The target is UPF0125 protein HMPREF9064_0448, from Pseudomonadota.

Target sequence: MANKINIQITYAFPDHHYLKTFSVDEGTMVQTAIVQSGILQQFNDIDLRTNKIGIFSRPVKLNDQLKEGDRIEIYRPLLADPKEIRRKRAEEQAKKK

Starting minibinder sequence: NLLNQYRKLLVALEDEEDVRDFIAAATRQAKKANPSERAQIEEARREAEVQLREMEAERARRQ

Backbone model:
């Protein structure tokens, strides 16, 4: 378990996405990679109870292990919190303009 | 901060197995961490241990 693997993590908006590439130890769990990425600090609106996670469009659990080249995808919640959805849309519109 | 990140993970865990895996992962990360990060990881682990015991107690009541 001493080898490093390269993975990606992304958080998608309707017309924009955040993407980061970084290294973790081989066999690292999804949850650990999410913390190491810093994405939860970058986007404090992520709530893993409502933002589902996948790898290449397949759902994964937080304790699944990562492989070389995996991309962790954090999906937007459908309608989990209307206030958060409204805020995100306002931010996206401001950036578009 | 790091503690808040771990808390965000912990609240998303629904199964006892996932909480046990969280605790194991946190233990491994604490061994690698600097003292400040270790303290935060260990606090999250303690919170997860409490949650696990609560889940175990709930399962026992349902039997």
């Amino acid at each position: 378990m001493a080898n490093k693997i390269n993975i990606q993590i992304t958080y998608a908006f309707p017309d924009h996405h955040y993407l980061k590439t970084f290294s973790v130890d081989e066999g690292t769990m999804v949850q650990t990679a999410i913390v190491q990425s810093g994405i939860l600090q970058q986007f404090n609106d992520i709530d893993l109870r409502t933002n589902k996670i996948g790898i290449f469009s397949r759902p994964v659990k937080l304790n699944d292990q990562l492989k070389e080249g995996d991309r962790i995808e954090i999906y937007r919640p459908l309608l989990a919190d209307p206030k958060e959805i409204r805020r995100k849309r306002a931010e996206e519109q401001a950036k578009k303009k | 901060n790091l503690l808040n990140q771990y808390r965000k993970l912990l609240v998303a865990l629904e199964d006892e197995e996932d909480v046990r895996d969280f605790i194991a992962a946190a233990t491994r990360q604490a061994k690698k961490a600097n003292p400040s990060e270790r303290a935060q990881i260990e606090e999250a682990r303690r919170e997860a241990e409490v949650q696990l015991r609560e889940m175990e107690a709930e399962r026992a009541r349902r039997q």

All structures and binding outcomes here are computational estimates, and none has been measured.

## Asp18 to Met

Problem: What happens when Asp18, in the binder's second helix, becomes Met?

Solution: The substitution is predicted to be damaging, and the starting design remains the running best. Asp18 forms a salt bridge with target Lys61 and a hydrogen bond to target Asn63. Met cannot reproduce these, and the mutant has no reliable placement on the target, so in this sequence it apparently offers too little in return.

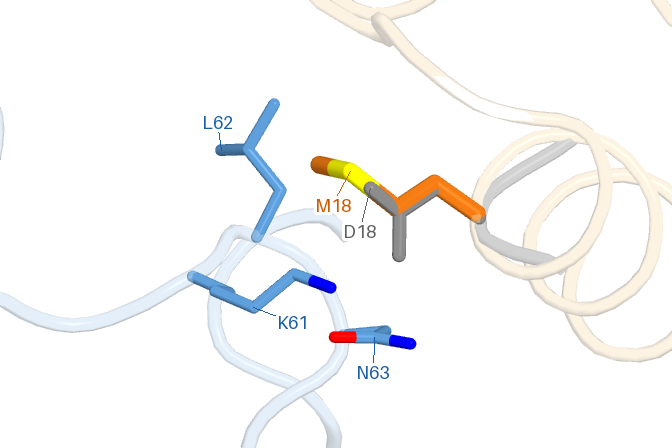
Binder Asp18 to Met, laid onto the earlier pose near target Lys61, Leu62 and Asn63, with the old side chain gray, the new one orange and target residues blue. Each close-up shows one of several predicted models, with close polar atoms joined by dashes; the text follows the consensus of the predictions, so the two can differ.

## Val19 to Ala

Problem: Does it matter if the next binder residue, Val19, is trimmed to Ala?

Solution: This is expected to hurt badly, so Val stays. Val19 has no consistent contact with the target, and the interface therefore does not explain the result. One possibility is that it supports the packing of the binder's own helices.

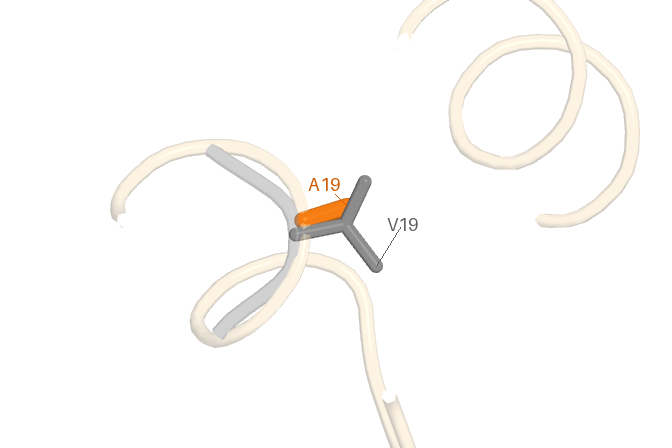
Binder Val19 to Ala, laid onto the earlier pose, with no target residue close enough to draw.

## Asn1 to Asp and Ala12 to Gly

Problem: How does the binder fare with Asn1 to Asp at its amino terminus and Ala12 to Gly in its first helix?

Solution: The pair is predicted to be damaging and is dropped. In the running best, Asn1 only grazes target Gln41, while Ala12 rests against target Leu48 and Arg49. The mutant's position is uncertain. Gly removes a packing methyl group and tends to loosen helices, a plausible cause, but its effect cannot be separated from that of the new charge.

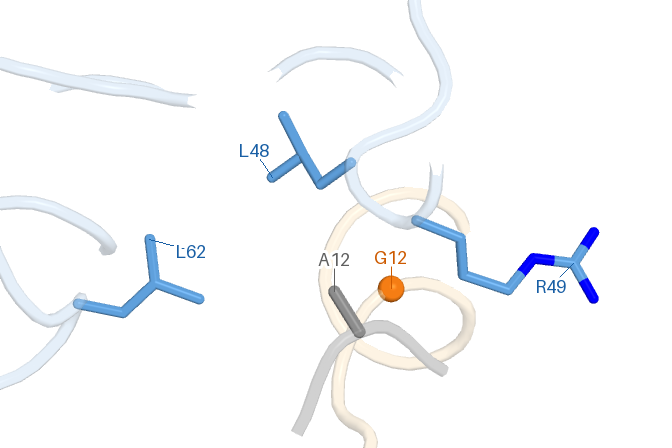
Binder Ala12 to Gly beside target Leu48, Arg49 and Leu62.

## Leu9 to Ile

Problem: Leu9 to Ile moves one branch of a side chain in the binder's first helix. What follows?

Solution: The substitution is predicted to be advantageous, and this mutant becomes the running best. Leu9 contacts target Gln31, Val35, Leu48 and Leu62, whereas Ile9 keeps only Gln31 and Val35. The contacts alone do not explain the gain, though Ile's shape may sit more comfortably on this largely nonpolar patch.

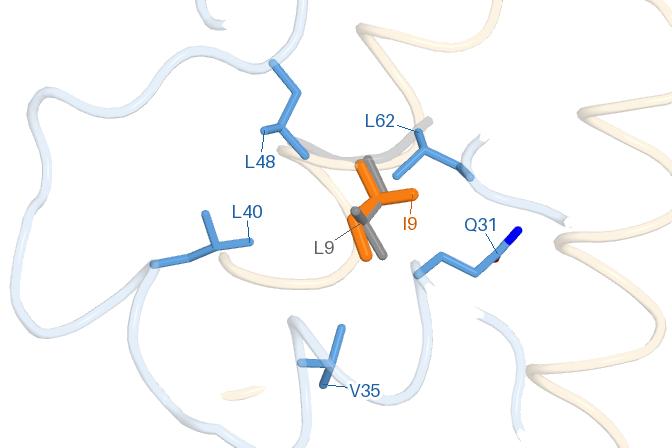
Binder Leu9 to Ile among target Gln31, Val35, Leu40, Leu48 and Leu62.

## Asn1 to Ser and Val11 to Pro

Problem: What comes of pairing Asn1 to Ser with Val11 to Pro, late in the binder's first helix?

Solution: The combination is predicted to be tolerated, with no gain, so the running best stands. Pro11 lies against target Arg49 just as Val11 does. Asn1 makes a backbone hydrogen bond to target Gln41 in the running best, while Ser1 merely brushes that residue. Pro usually disrupts helices, but it may cost little so near the end of this one.

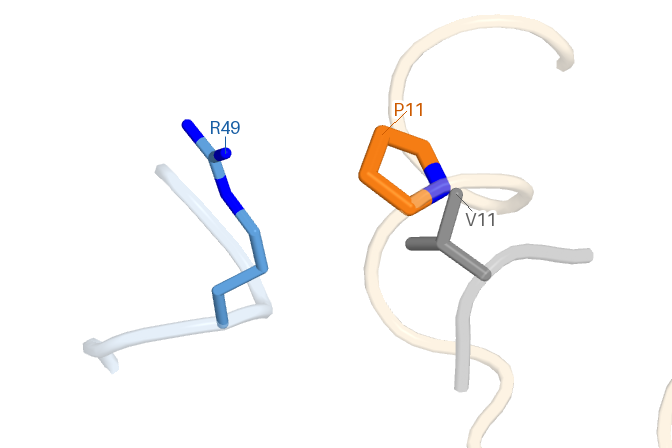
Binder Val11 to Pro next to target Arg49.

## Val11 to Tyr and Gln29 to Thr

Problem: Suppose each of these two binder helices takes a substitution, Val11 to Tyr in the first and Gln29 to Thr in the second. What is the effect?

Solution: Together they are expected to hurt severely, and neither is kept. Val11 meets target Arg49, and Gln29 lies against target Thr32 while hydrogen bonding to target Gln36. No dependable complex emerges for the mutant. The Tyr ring may be too bulky, or Thr too short to reach Gln36, and either or both could be responsible.

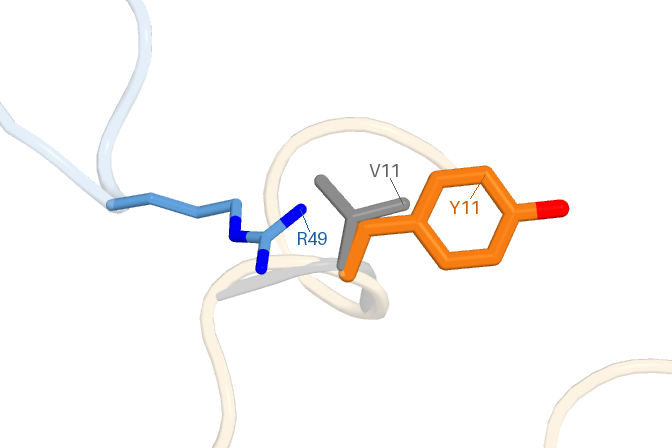
Binder Val11 to Tyr, laid onto the earlier pose beside target Arg49.

## Ala25 to Leu

Problem: What does a larger nonpolar side chain do in the binder's second helix, with Ala25 to Leu?

Solution: It is predicted to be very damaging, and Ala stays. Ala25 lightly touches target Met29 and Thr32, while the Leu mutant cannot be placed with confidence. A likely reading is that the gap here does not accommodate a branched group as large as Leu's.

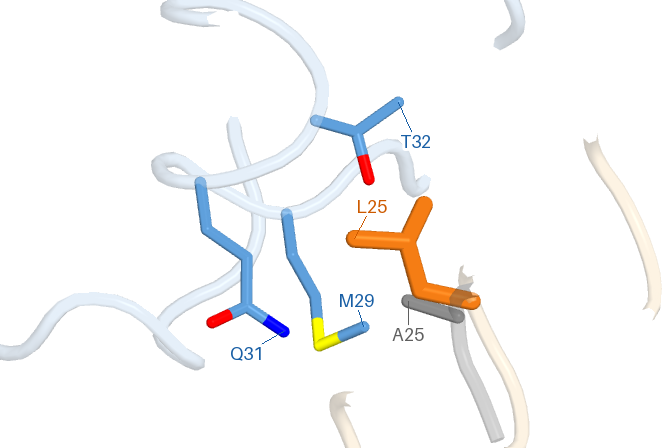
Binder Ala25 to Leu facing target Met29, Gln31 and Thr32.

## Asp18 to Met alongside Ile9

Problem: The binder now carries Ile9. How does Asp18 to Met fare in this sequence?

Solution: Here it is expected to help, and the mutant takes over as the running best. The salt bridge to target Lys61 gives way to nonpolar packing between Met18 and target Leu62. Binder Ile9 also gains contacts with target Ile34 and Leu40.

The same substitution is predicted to hurt alongside Leu9, and position 9 is the only difference between the two backgrounds. Ile9 and Met18 may allow a snugger fit together, repaying the lost charge pair. A substitution's value can depend on the rest of the sequence.

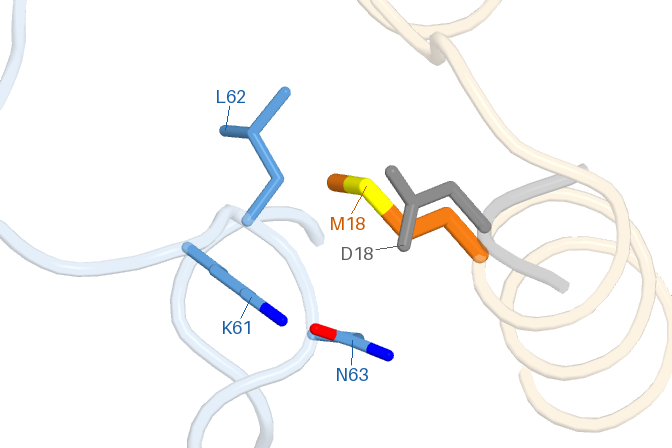
Binder Asp18 to Met near target Lys61, Leu62 and Asn63.

## Ala25 to Asp

Problem: What if binder Ala25 becomes the negatively charged Asp?

Solution: The substitution is predicted to be roughly neutral and is not carried forward. Asp25 turns Ala's faint touch into packing against target Met29 and Thr32, and adds a hydrogen bond to Thr32. Meanwhile, binder Ile9 loses target Leu40 and Leu62, and binder Phe22 loses target Gln31. The local gain seems to be cancelled by losses elsewhere.

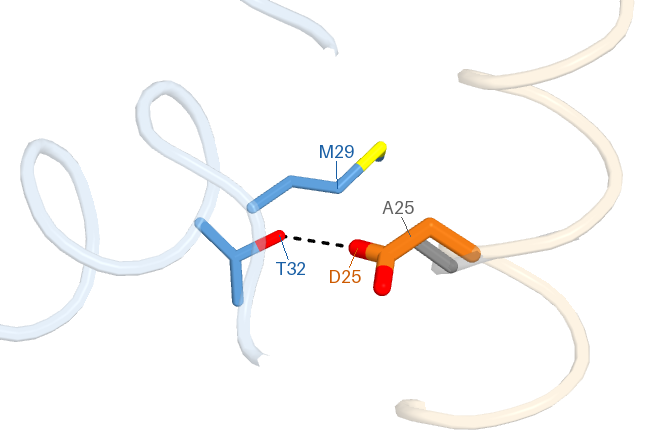
Binder Ala25 to Asp beside target Met29 and Thr32.

## Tyr6 to Leu

Problem: In the binder's first helix, Tyr6 to Leu exchanges an aromatic side chain for an aliphatic one. How does that compare?

Solution: Leu is expected to hurt greatly, so Tyr remains. Tyr6 leans on target Val35, and without it the model finds no convincing arrangement. Leu is hydrophobic too, which suggests that the ring's reach or flat shape matters here.

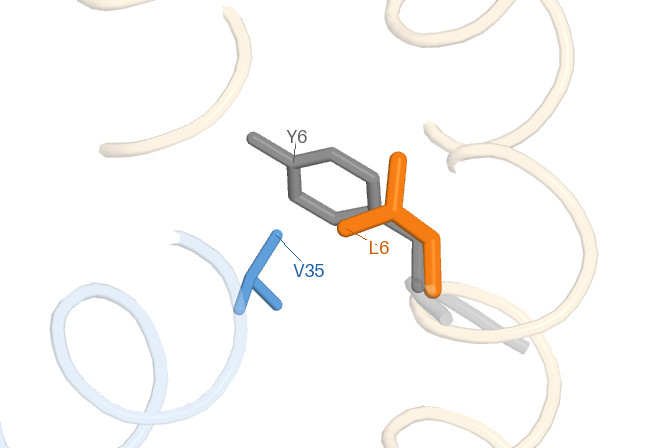
Binder Tyr6 to Leu, laid onto the earlier pose next to target Val35.

## Ile9 to His and Ala12 to Tyr

Problem: What results from adding two rings to the binder's first helix, through Ile9 to His and Ala12 to Tyr?

Solution: This mutant is predicted to be highly damaging and is set aside. Ile9 nestles among target Gln31, Ile34, Val35, Leu40 and Leu62, and Ala12 touches target Leu48. The new contacts cannot be modelled reliably. His may be too polar for that patch and Tyr too large for Ala's space, but their shares of the loss are unknown.

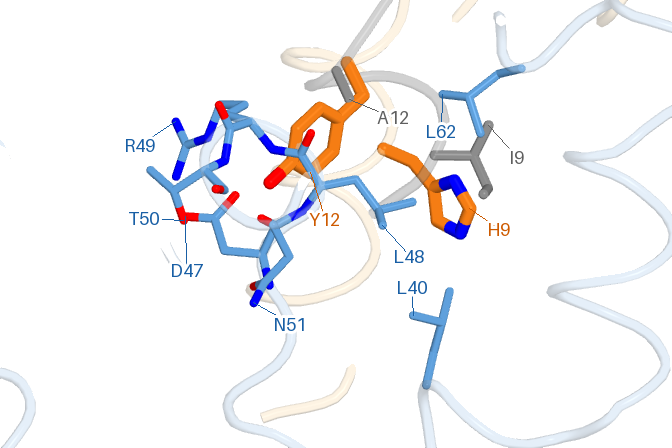
Binder Ile9 to His and Ala12 to Tyr, laid onto the earlier pose near target residues including Leu40, Leu48, Arg49 and Leu62.

## Asn1 to Ser and Gln29 to Glu

Problem: How does the binder respond to Asn1 to Ser at its terminus, with Gln29 to Glu in its second helix?

Solution: The pair is predicted to be advantageous, and both substitutions enter the running best. Ser1 makes a backbone hydrogen bond to target Gln41, which Asn1 only skims in the preceding design. Glu29 keeps Gln's packing against target Thr32 and adds a hydrogen bond to target Gln36, whose amide suits a carboxylate partner.

These bonds may steady the edges of the interface, although both also appear with Asn1 and Gln29 in an earlier model. Neither substitution can be credited alone.

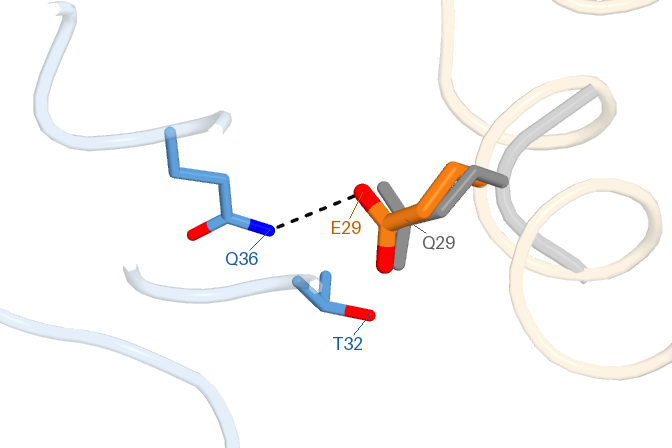
Binder Gln29 to Glu beside target Thr32 and Gln36.

## Gln5 to Ser

Problem: What is the effect of shortening Gln5 to Ser in the binder's first helix?

Solution: Ser is predicted to be tolerated without improving matters, so Gln stays. Gln5 lies across target Val35, Leu40 and Gln41, and Ser5 retains the first two. Reaching Gln41 from this position appears to be dispensable.

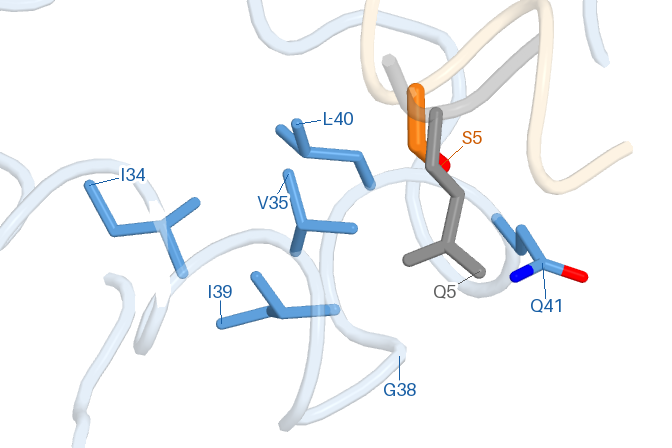
Binder Gln5 to Ser near target residues including Val35, Leu40 and Gln41.

## Gln5 to Arg

Problem: And what if binder Gln5 becomes Arg?

Solution: Arg is expected to hurt sharply and is not adopted. Gln's packing against target Val35, Leu40 and Gln41 has no trustworthy counterpart in the mutant. Since Ser is tolerated, the trouble probably lies in what Arg brings: extra length and a charge against a mostly nonpolar surface.

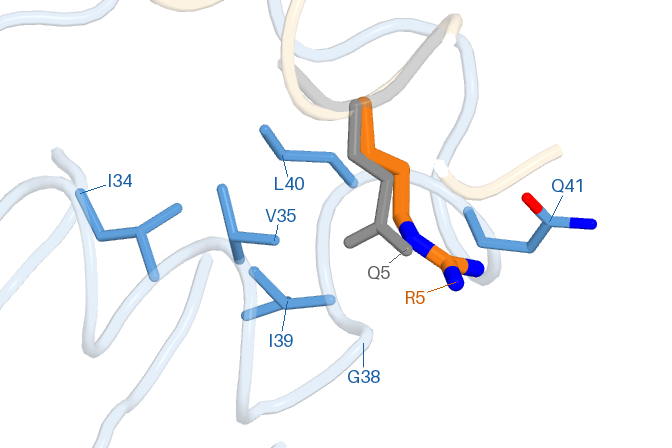
Binder Gln5 to Arg, laid onto the earlier pose near target residues including Val35, Leu40 and Gln41.

## Phe22 to Thr

Problem: Where does Phe22 to Thr, in the second helix, leave the binder?

Solution: The substitution is predicted to be strongly damaging, and Phe is retained. The Phe22 ring rests on target Gln31, while the mutant's placement is unresolved. Thr is probably too small to cover the same surface, and it is also less suited to a helix.

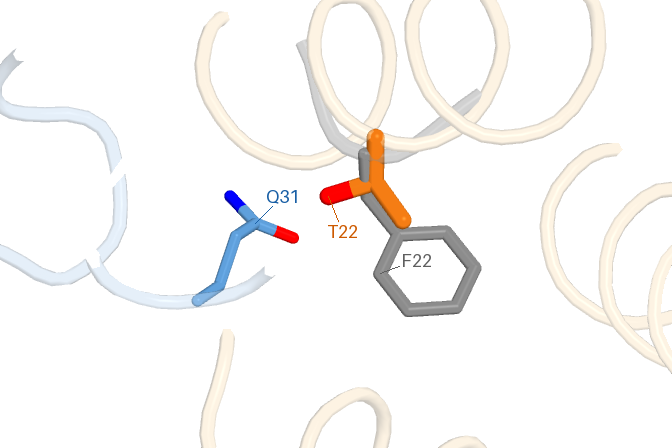
Binder Phe22 to Thr, laid onto the earlier pose beside target Gln31.

## Met18 to Arg

Problem: Met18 to Arg keeps a long, flexible side chain on the binder and gives it a charge. What happens?

Solution: It is expected to hurt a great deal, so Met stays. Met18 sits against target Leu62 and Asn63 in the running best, but the Arg mutant yields no clear bound arrangement. Arg may suit Leu62 poorly, and nearby target Lys61 could repel it.

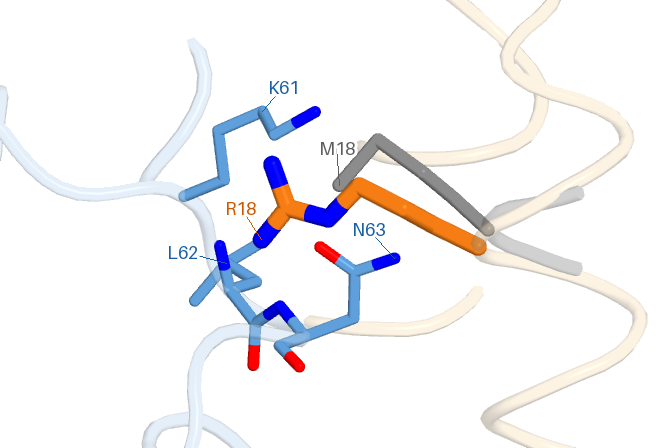
Binder Met18 to Arg, laid onto the earlier pose near target Lys61, Leu62 and Asn63.

## Ala12 to Phe and Met18 to Arg

Problem: Does the picture change when binder Met18 to Arg comes with Ala12 to Phe?

Solution: This pair is also predicted to be severely damaging, and the running best is unchanged. Ala12 fits against target Leu48 and Arg49, and Met18 against target Leu62 and Asn63, whereas the mutant's contacts are uncertain. Phe may crowd its site, but Arg18 alone already brings a large predicted loss, so the result shows only that Phe does not rescue it.

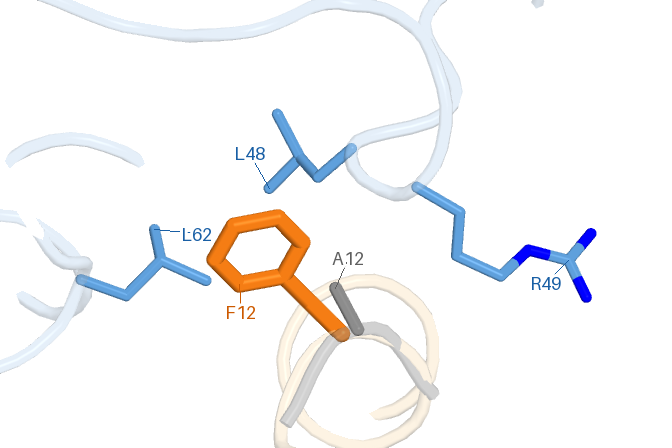
Binder Ala12 to Phe, laid onto the earlier pose beside target Leu48, Arg49 and Leu62.

## The resulting design

The best design overall carries Asn1 to Ser, Leu9 to Ile, Asp18 to Met and Gln29 to Glu. It is predicted to bind far better than the starting design, and its interface is modelled with confidence.

Final sequence: SLLNQYRKILVALEDEEMVRDFIAAATREAKKANPSERAQIEEARREAEVQLREMEAERARRQ

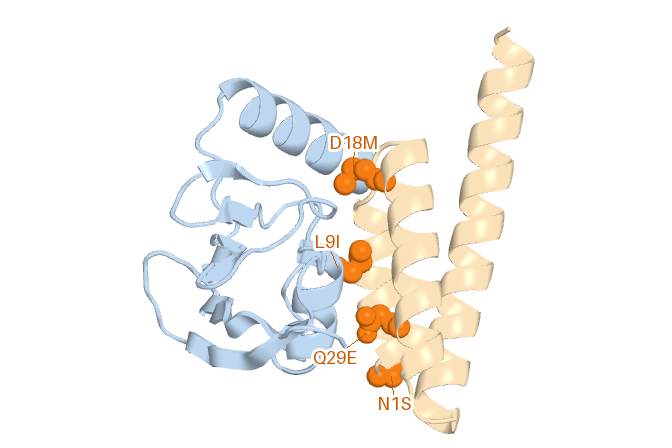
The whole final complex, with the target pale blue, the binder pale orange and the side chains that differ from the start shown as orange spheres.

## What this target wants

The predictions favor a nonpolar center built from two binder helices. Ile9 covers target Gln31, Ile34, Val35, Leu40 and Leu62, and Met18 meets target Leu62 and Asn63, with Met preferred over Asp alongside Ile9 but not Leu9. The binder's aromatic Tyr6 and Phe22 are favored against target Val35 and Gln31, respectively. Ala is the best-supported choice at binder position 12, facing target Leu48 and Arg49, though its alternatives appear only in paired substitutions.

Around that center, the favored design places polar groups. Binder Ser1, Lys8, Asp21 and Glu29 form hydrogen bonds with target Gln41, Asn44, Asn63 and Gln36, respectively, and binder Lys32 forms a salt bridge with target Asp25. Binder position 5 accepts Gln or Ser, and position 25 accepts Ala or Asp.

The predictions argue against Arg at binder positions 5 and 18, Leu at 25, and replacing the rings at 6 and 22 with Leu and Thr. They also favor keeping binder Val19, even though it makes no steady contact with the target.